# Designing a nanobody against a DUF1330 protein

The target is a DUF1330 domain-containing protein from an Alphaproteobacteria bacterium.

Target sequence: METYIIFTREEPIQDEAAMQAYRAINASGPRTEGLEALAVYGEITGLEGETPDGAVVLKFPDRATALKWYYSPKYQEALAHRKRAANYRAFMIEGLSTGTGQAG

Starting nanobody, numbered sequentially: QVQLQESGGGLVQPGGSLRLSCAASGSVSSIISEGWYRQPPGKQREWVATIYRGGQIFYADSVKGRFAISRDNAKNTVYLQMNDLKPEDTAVYYCNADYLFSGSWGQGTQVTVSS

Structure prediction before any mutation:
Amino acid sequence: METYIIFTREEPIQDEAAMQAYRAINASGPRTEGLEALAVYGEITGLEGETPDGAVVLKFPDRATALKWYYSPKYQEALAHRKRAANYRAFMIEGLSTGTGQAG
Amino acid sequence: QVQLQESGGGLVQPGGSLRLSCAASGSVSSIISEGWYRQPPGKQREWVATIYRGGQIFYADSVKGRFAISRDNAKNTVYLQMNDLKPEDTAVYYCNADYLFSGSWGQGTQVTVSS
């Protein structure tokens, strides 16, 4: 099943140097196959509760690919900088079964 | 892919002002932030200013209070207003656009501050 990782930045960036370090690591090395960015800090309309400062929605072909990316050594190194840069929440959700290709 | 074109560099006397422009074309909706960097003669490229899509702005300490970054979304153009210019501001100025997992650089524009 297609799988999504959603990030919300809860408050404005507090450490720009750390944010730059995070982005530099993410921009290095090979891209993750099958990763698709569906929303990247687009305009947010608050409907209920506190409105986050920003949000990112990533799509992966399956749960295993999403977890492999998140727990990869490269992303985990970048994550240390992201945690210093700003207050984020992140979670993963599996998509609906739509008759897409089989997982291997 | 975004193409970036800087303009507005030149020769200016100390205490003078210049406004740099960085026009973006291509897939501009994917840009998270734009920034300015500079490379002084014989030195490494250094960060100057960043503006985020949501409007948050950051400056390097060496330019804070003298430089102002801004964006015109209708023209897909980012500006760097440089006031009270000093000889140490002499550099090639580069604009940069960051995406989630990559970035793009312009070719640079020369700023020279001298008598």
């Amino acid at each position: 099943m297609e799988t999504y990782i959603i990030f919300t930045r809860e408050e404005p960036i507090q450490d720009e140097a750390a944010m730059q370090a995070y982005r530099a690591i993410n921009a290095s090395g090979p891209r993750t196959e099958g990763l698709e960015a569906l929303a990247v800090y687009g305009e947010i309309t608050g409907l209920e509760g506190e409105t986050p400062d920003g949000a990112v929605v990533l799509k992966f072909p399956d749960r295993a690919t999403a977890l492999k990316w998140y727990y990869s050594p490269k992303y985990q190194e970048a994550l240390a900088h992201r945690k210093r840069a700003a207050n984020y929440r992140a979670f993963m959700i599996e998509g609906l079964s739509t008759g897409t290709g089989q997982a291997g | 892919q975004v193409q970036l074109q800087e303009s507005g560099g030149g020769l200016v006397q100390p205490g003078g002002s210049l406004r740099l422009s960085c026009a973006a074309s291509g897939s501009v909706s994917s840009i998270i932030s734009e920034g300015w960097y500079r490379q002084p003669p014989g030195k490494q490229r250094e960060w100057v200013a960043t503006i985020y899509r949501g409007g948050q702005i950051f400056y390097a300490d060496s330019v804070k209070g003298r430089f102002a970054i801004s964006r015109d979304n209708a023209k897909n153009t980012v500006y760097l207003q440089m006031n009270d210019l000093k000889p140490e501001d002499t550099a090639v100025y580069y604009c940069n656009a960051d995406y989630l997992f990559s970035g793009s650089w312009g070719q640079g524009t020369q700023v020279t501050v001298s008598s």

All structures and binding effects here are computed predictions, with no experimental measurements behind them.

## D98F

What happens when the nanobody's CDR3 trades aspartate for phenylalanine?

Prediction: D98F is predicted to bind more tightly and becomes the incumbent. D98 forms a salt bridge with target R23. F98 gives that up but rests against both R23 and A27, suggesting that covering this helix is worth more than pairing the charge.

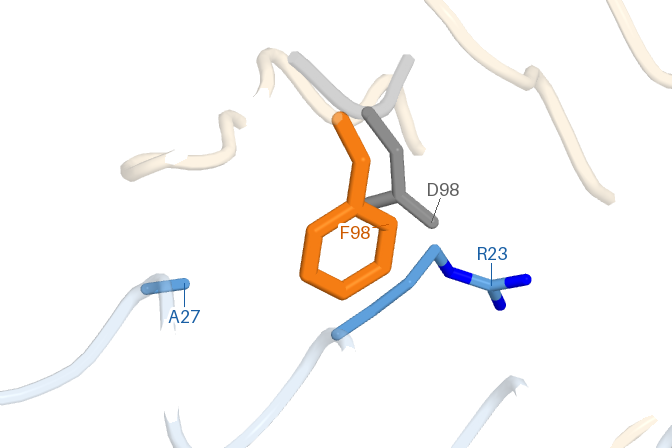
D98F beside R23 and A27, with the old side chain gray, the new one orange and target residues blue. Only one of the repeated predictions is pictured each time, with dashes for its possible hydrogen bonds; only those that persist from model to model count as bonds in the text.

## F98Y and S102D

How does a more polar CDR3 fare?

Prediction: This mutant is predicted to bind far more weakly than the incumbent. D102 gains a salt bridge to target R31, where serine only grazed A27, but Y98 loses the ring's contact with A27.

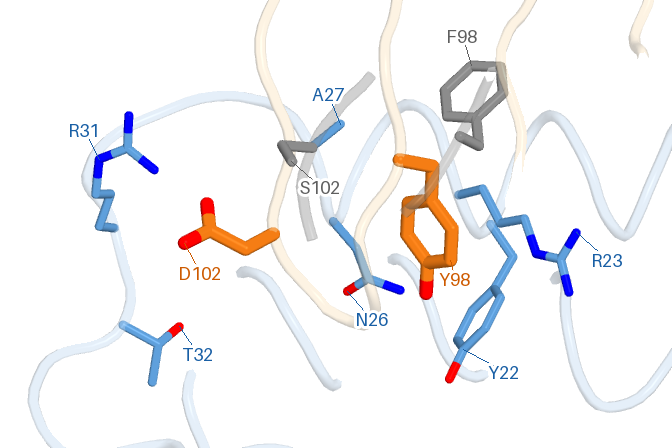
F98Y and S102D near target R23, A27 and R31.

## S33Y and Y52H

What if CDR1 gains a tyrosine and CDR2 loses one?

Prediction: Much weaker binding is predicted. Y52 hydrogen-bonds to target E16 and R23, whereas H52 merely brushes V40. Y33 makes its own hydrogen bond to R23, but the nanobody shifts and its T50 loses target E16.

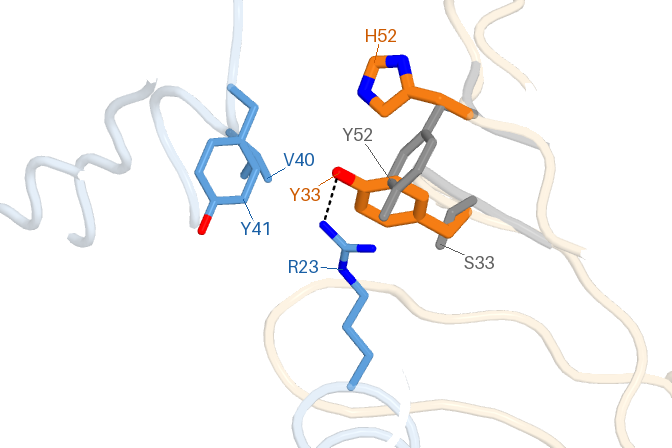
S33Y and Y52H near target R23, V40 and Y41, with the old binder laid onto the new pose.

## R53V and L100R

Does moving an arginine from CDR2 to CDR3 matter?

Prediction: Predicted binding is about the same, so the incumbent stays. V53 loses arginine's faint contacts around target Y41, and R100 only skims V40, where leucine sat snugly. The pose shifts, bringing framework Y37 to target Q20 and A24, which may compensate.

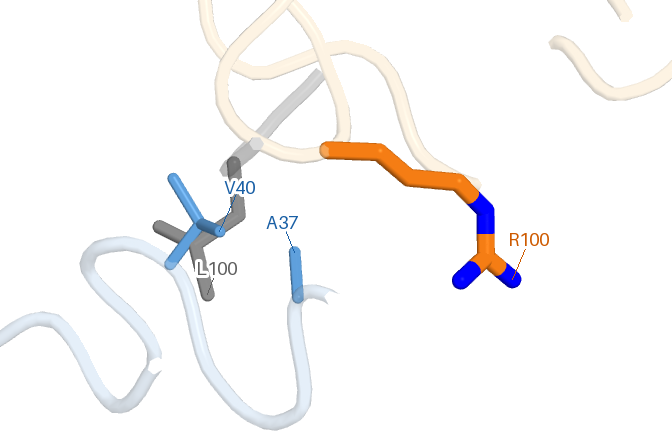
L100R near target A37 and V40, with the old binder laid onto the new pose.

## F58L and G103R

What about leucine at 58 and arginine at 103?

Prediction: The pair is predicted to bind much more weakly. R103 reaches target A27 better than glycine does, but L58 hardly meets I13 and E16, which the phenyl ring covered. Nanobody Y52 also loses its hydrogen bond to target R23.

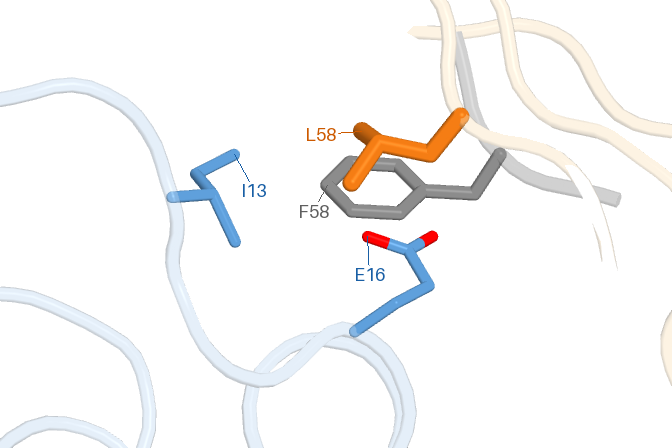
F58L beside target I13 and E16.

## F58Y and G103Q

And tyrosine and glutamine at those positions?

Prediction: This mutant is predicted to bind more tightly, and both substitutions join D98F in the incumbent. Y58 keeps a ring against target I13 and E16, while Q103 settles onto A27. Nanobody T50 gains a hydrogen bond to target Q20 and F98 reaches A24, although nanobody Q56 lets go of I13. Broader contact with the helix may explain the gain, but neither substitution can be credited alone.

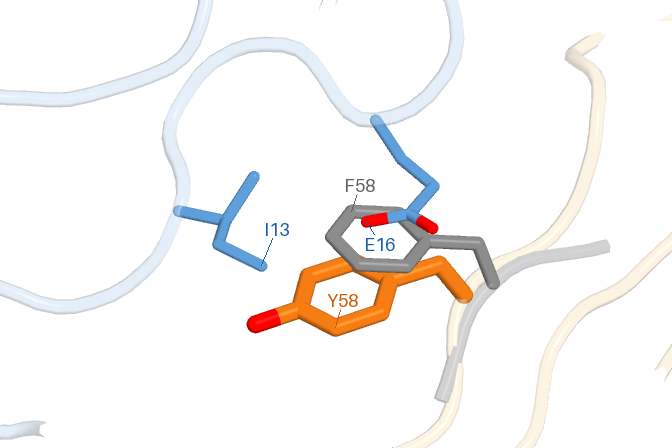
F58Y beside target I13 and E16.

## I32L and F98W

What follows from different branching at 32 and a larger ring at 98?

Prediction: Modelled binding weakens sharply. L32 keeps target V40 but loses Y41. W98 leaves A24 and A27 for V40 and Y41, perhaps because the indole is too large for phenylalanine's place along the helix.

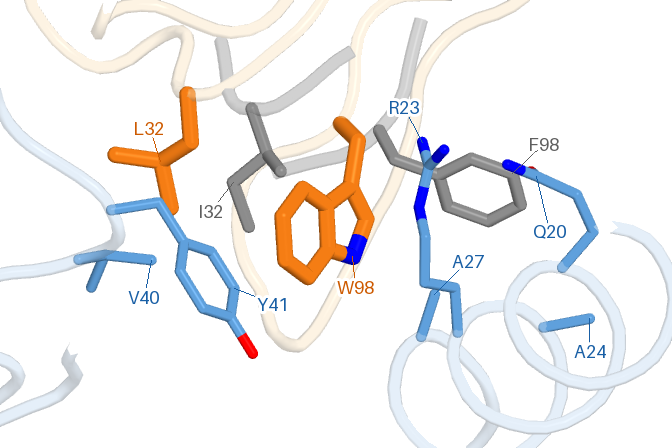
I32L and F98W among target R23, A24, A27, V40 and Y41.

## Y52R and Q56H

How does CDR2 respond to arginine and histidine?

Prediction: The mutant is expected to bind far more weakly. R52 forms a salt bridge with target D53, but gives up tyrosine's hydrogen bonds and sits near the target's positive R9 and R23. H56 loses glutamine's slight touch on D53.

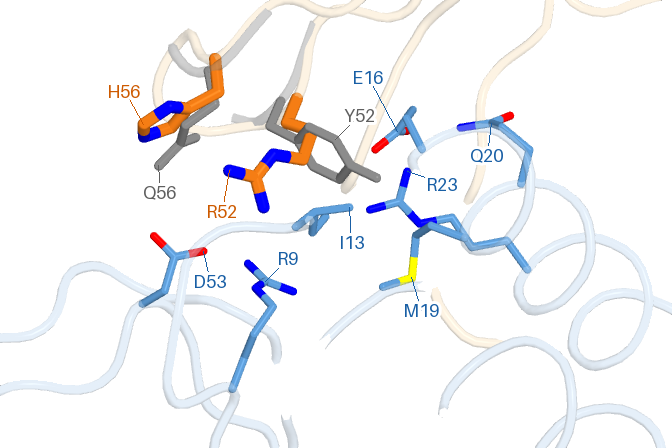
Y52R and Q56H near target R9, E16, R23 and D53.

## Y52R

What does the arginine do by itself?

Prediction: Y52R alone is predicted to bind much more weakly. The bridge to target D53 appears again, as does the like charge near R9. The new charge pair apparently cannot replace tyrosine's packing and hydrogen bonds with E16 and R23.

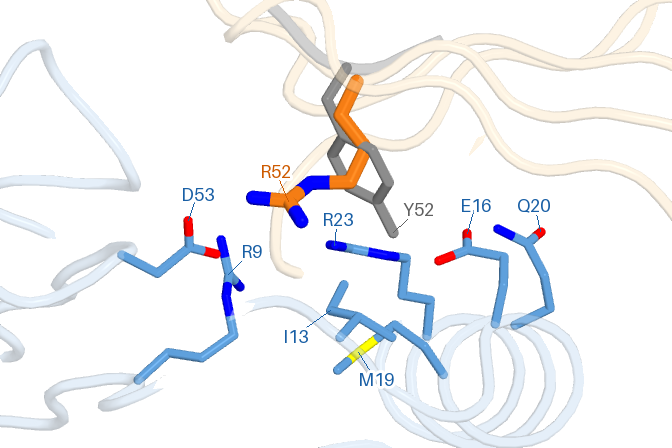
Y52R among target R9, I13, E16, R23 and D53.

## S33T and I57T

Do two threonines make a difference?

Prediction: Computed binding is essentially unchanged, and neither is kept. T33, like serine, only grazes target R23, and position 57 has no lasting target contact with either side chain.

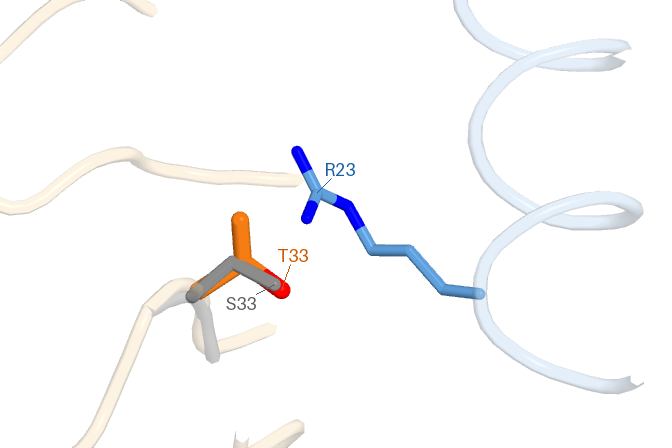
S33T beside target R23.

## S33R and Y52F

What if 33 becomes arginine while 52 loses its hydroxyl?

Prediction: Far weaker binding is predicted. The mutant cannot be placed reliably on the target, so its contacts offer no explanation. Losing Y52's hydrogen bonds and adding positive charge near target R23 are both plausible costs.

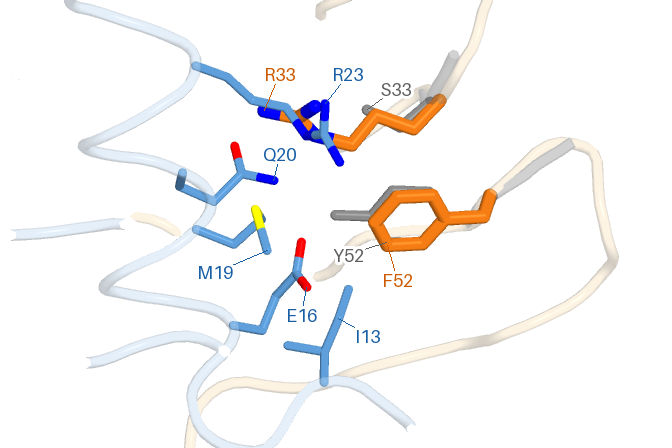
S33R and Y52F laid onto the earlier design's pose, near target I13, E16 and R23.

## Y58F and L100Y

How does restoring F58 combine with a tyrosine at 100?

Prediction: The mutant is predicted to bind about as tightly as the incumbent, which stays. F58 covers target I13 and E16 as Y58 does. Y100 extends beyond V40 to the target's V56 and L58, with no evident net benefit.

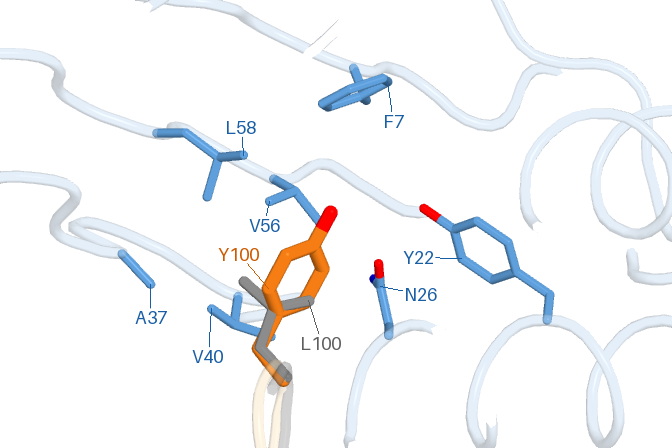
L100Y near target V40, V56 and L58.

## I32V and L100A

What comes of trimming two hydrophobic side chains?

Prediction: The trimmed nanobody is predicted to bind much more weakly. V32 loses target Y41, and A100 scarcely reaches V40, so this nonpolar patch is probably left poorly covered. Nanobody Y52 also loses hold of target R23.

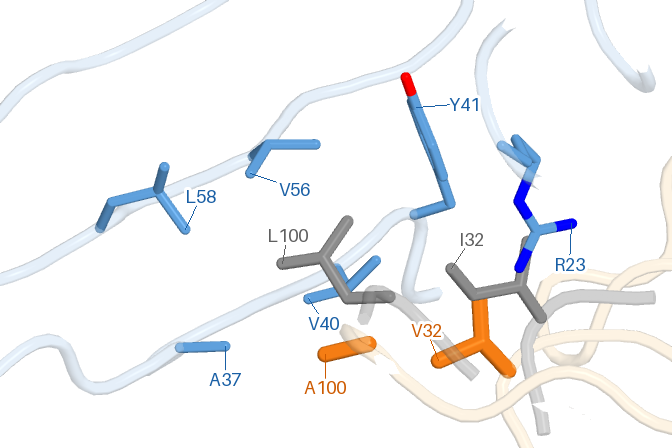
I32V and L100A near target A37, V40 and Y41.

## I32W and Q103V

What about tryptophan at 32 with valine at 103?

Prediction: Expected binding drops steeply. W32 still lies against target V40 and Y41, but V103 largely loses A27. CDR2 gains contacts with Y41 while its T50 and Y52 lose packing against target E16, possibly a poor exchange.

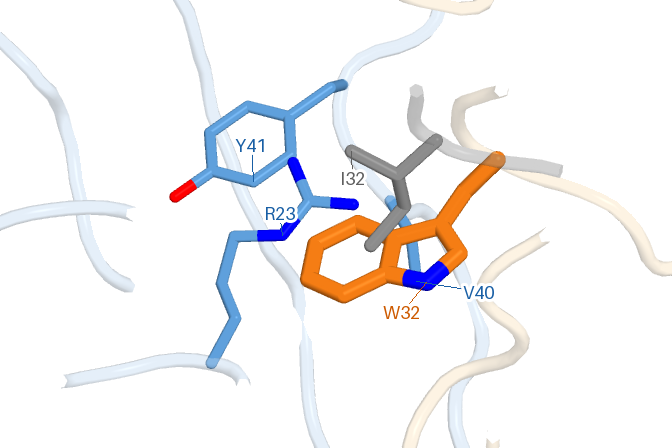
I32W near target R23, V40 and Y41.

## F98Y

How much does a single hydroxyl at 98 matter?

Prediction: On its own, F98Y is predicted to bind far more weakly. The ring keeps target R23 and A27 but loses A24, and nanobody I32, T50 and Y52 each lose packing. The hydroxyl may fit poorly here and unsettle the wider interface, which could also account for the earlier result with S102D.

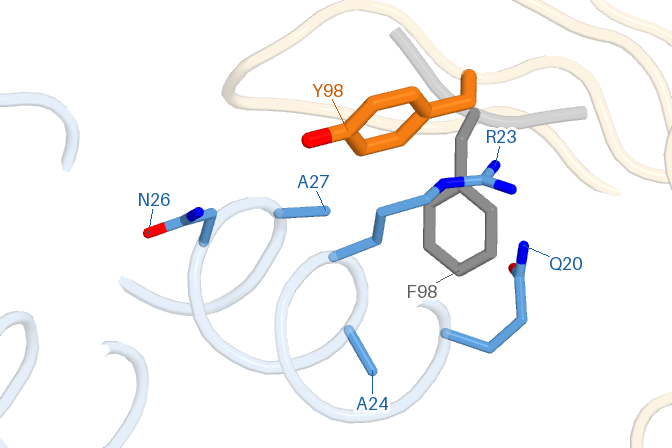
F98Y beside target R23, A24 and A27.

## G54N and I57T

What do two polar substitutions in CDR2 bring?

Prediction: The pair is predicted to bind more tightly and becomes the incumbent. Neither position touches the target steadily before or after, so contacts do not explain the gain. I57T was part of a neutral pair earlier, which hints at G54N, but no mutant isolates it.

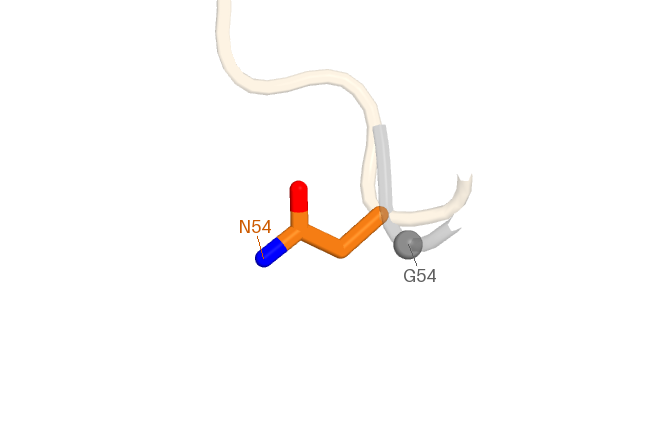
G54N, with no target residue close enough to be drawn.

## The final design

The best design carries G54N, I57T, F58Y, D98F and G103Q. It is predicted to bind far more tightly than the starting nanobody, with a confidently modelled interface.

Final sequence: QVQLQESGGGLVQPGGSLRLSCAASGSVSSIISEGWYRQPPGKQREWVATIYRNGQTYYADSVKGRFAISRDNAKNTVYLQMNDLKPEDTAVYYCNAFYLFSQSWGQGTQVTVSS

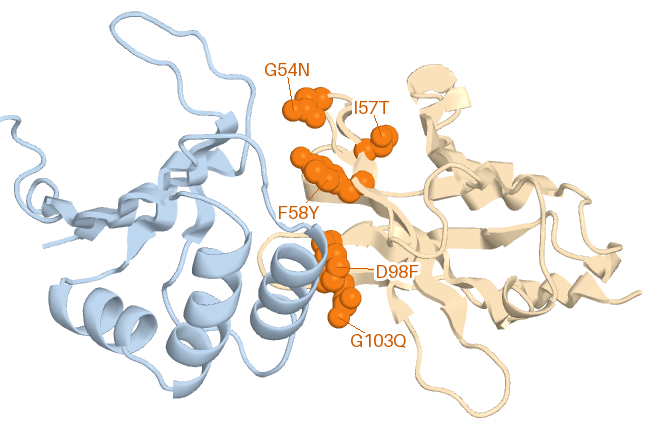
The final complex, with the target pale blue, the nanobody pale orange and side chains that differ from the start as orange spheres.

## What this target wants

The predictions favor aromatic side chains along the target surface from I13 to A27. Nanobody Y52 hydrogen-bonds to both E16 and R23, a tyrosine or phenylalanine at 58 covers I13 and E16, and F98 lies across R23, A24 and A27. The nanobody's Y37, W47 and T50 add contacts around target E16 and Q20, and its Q103 meets A27.

They also favor keeping the hydrophobic contacts: I32 against target V40 and Y41, a sizeable residue such as leucine at 100 against V40, and F101, never varied here, against L35, L58 and W69.

The clearest substitutions to avoid are Y52R and F98Y. Paired mutants also argue against other replacements of Y52, changes to I32, leucine at 58, tryptophan at 98 and alanine at 100. No mutant that adds a salt bridge improves predicted binding, so a close fit appears to count for more here than matching charges.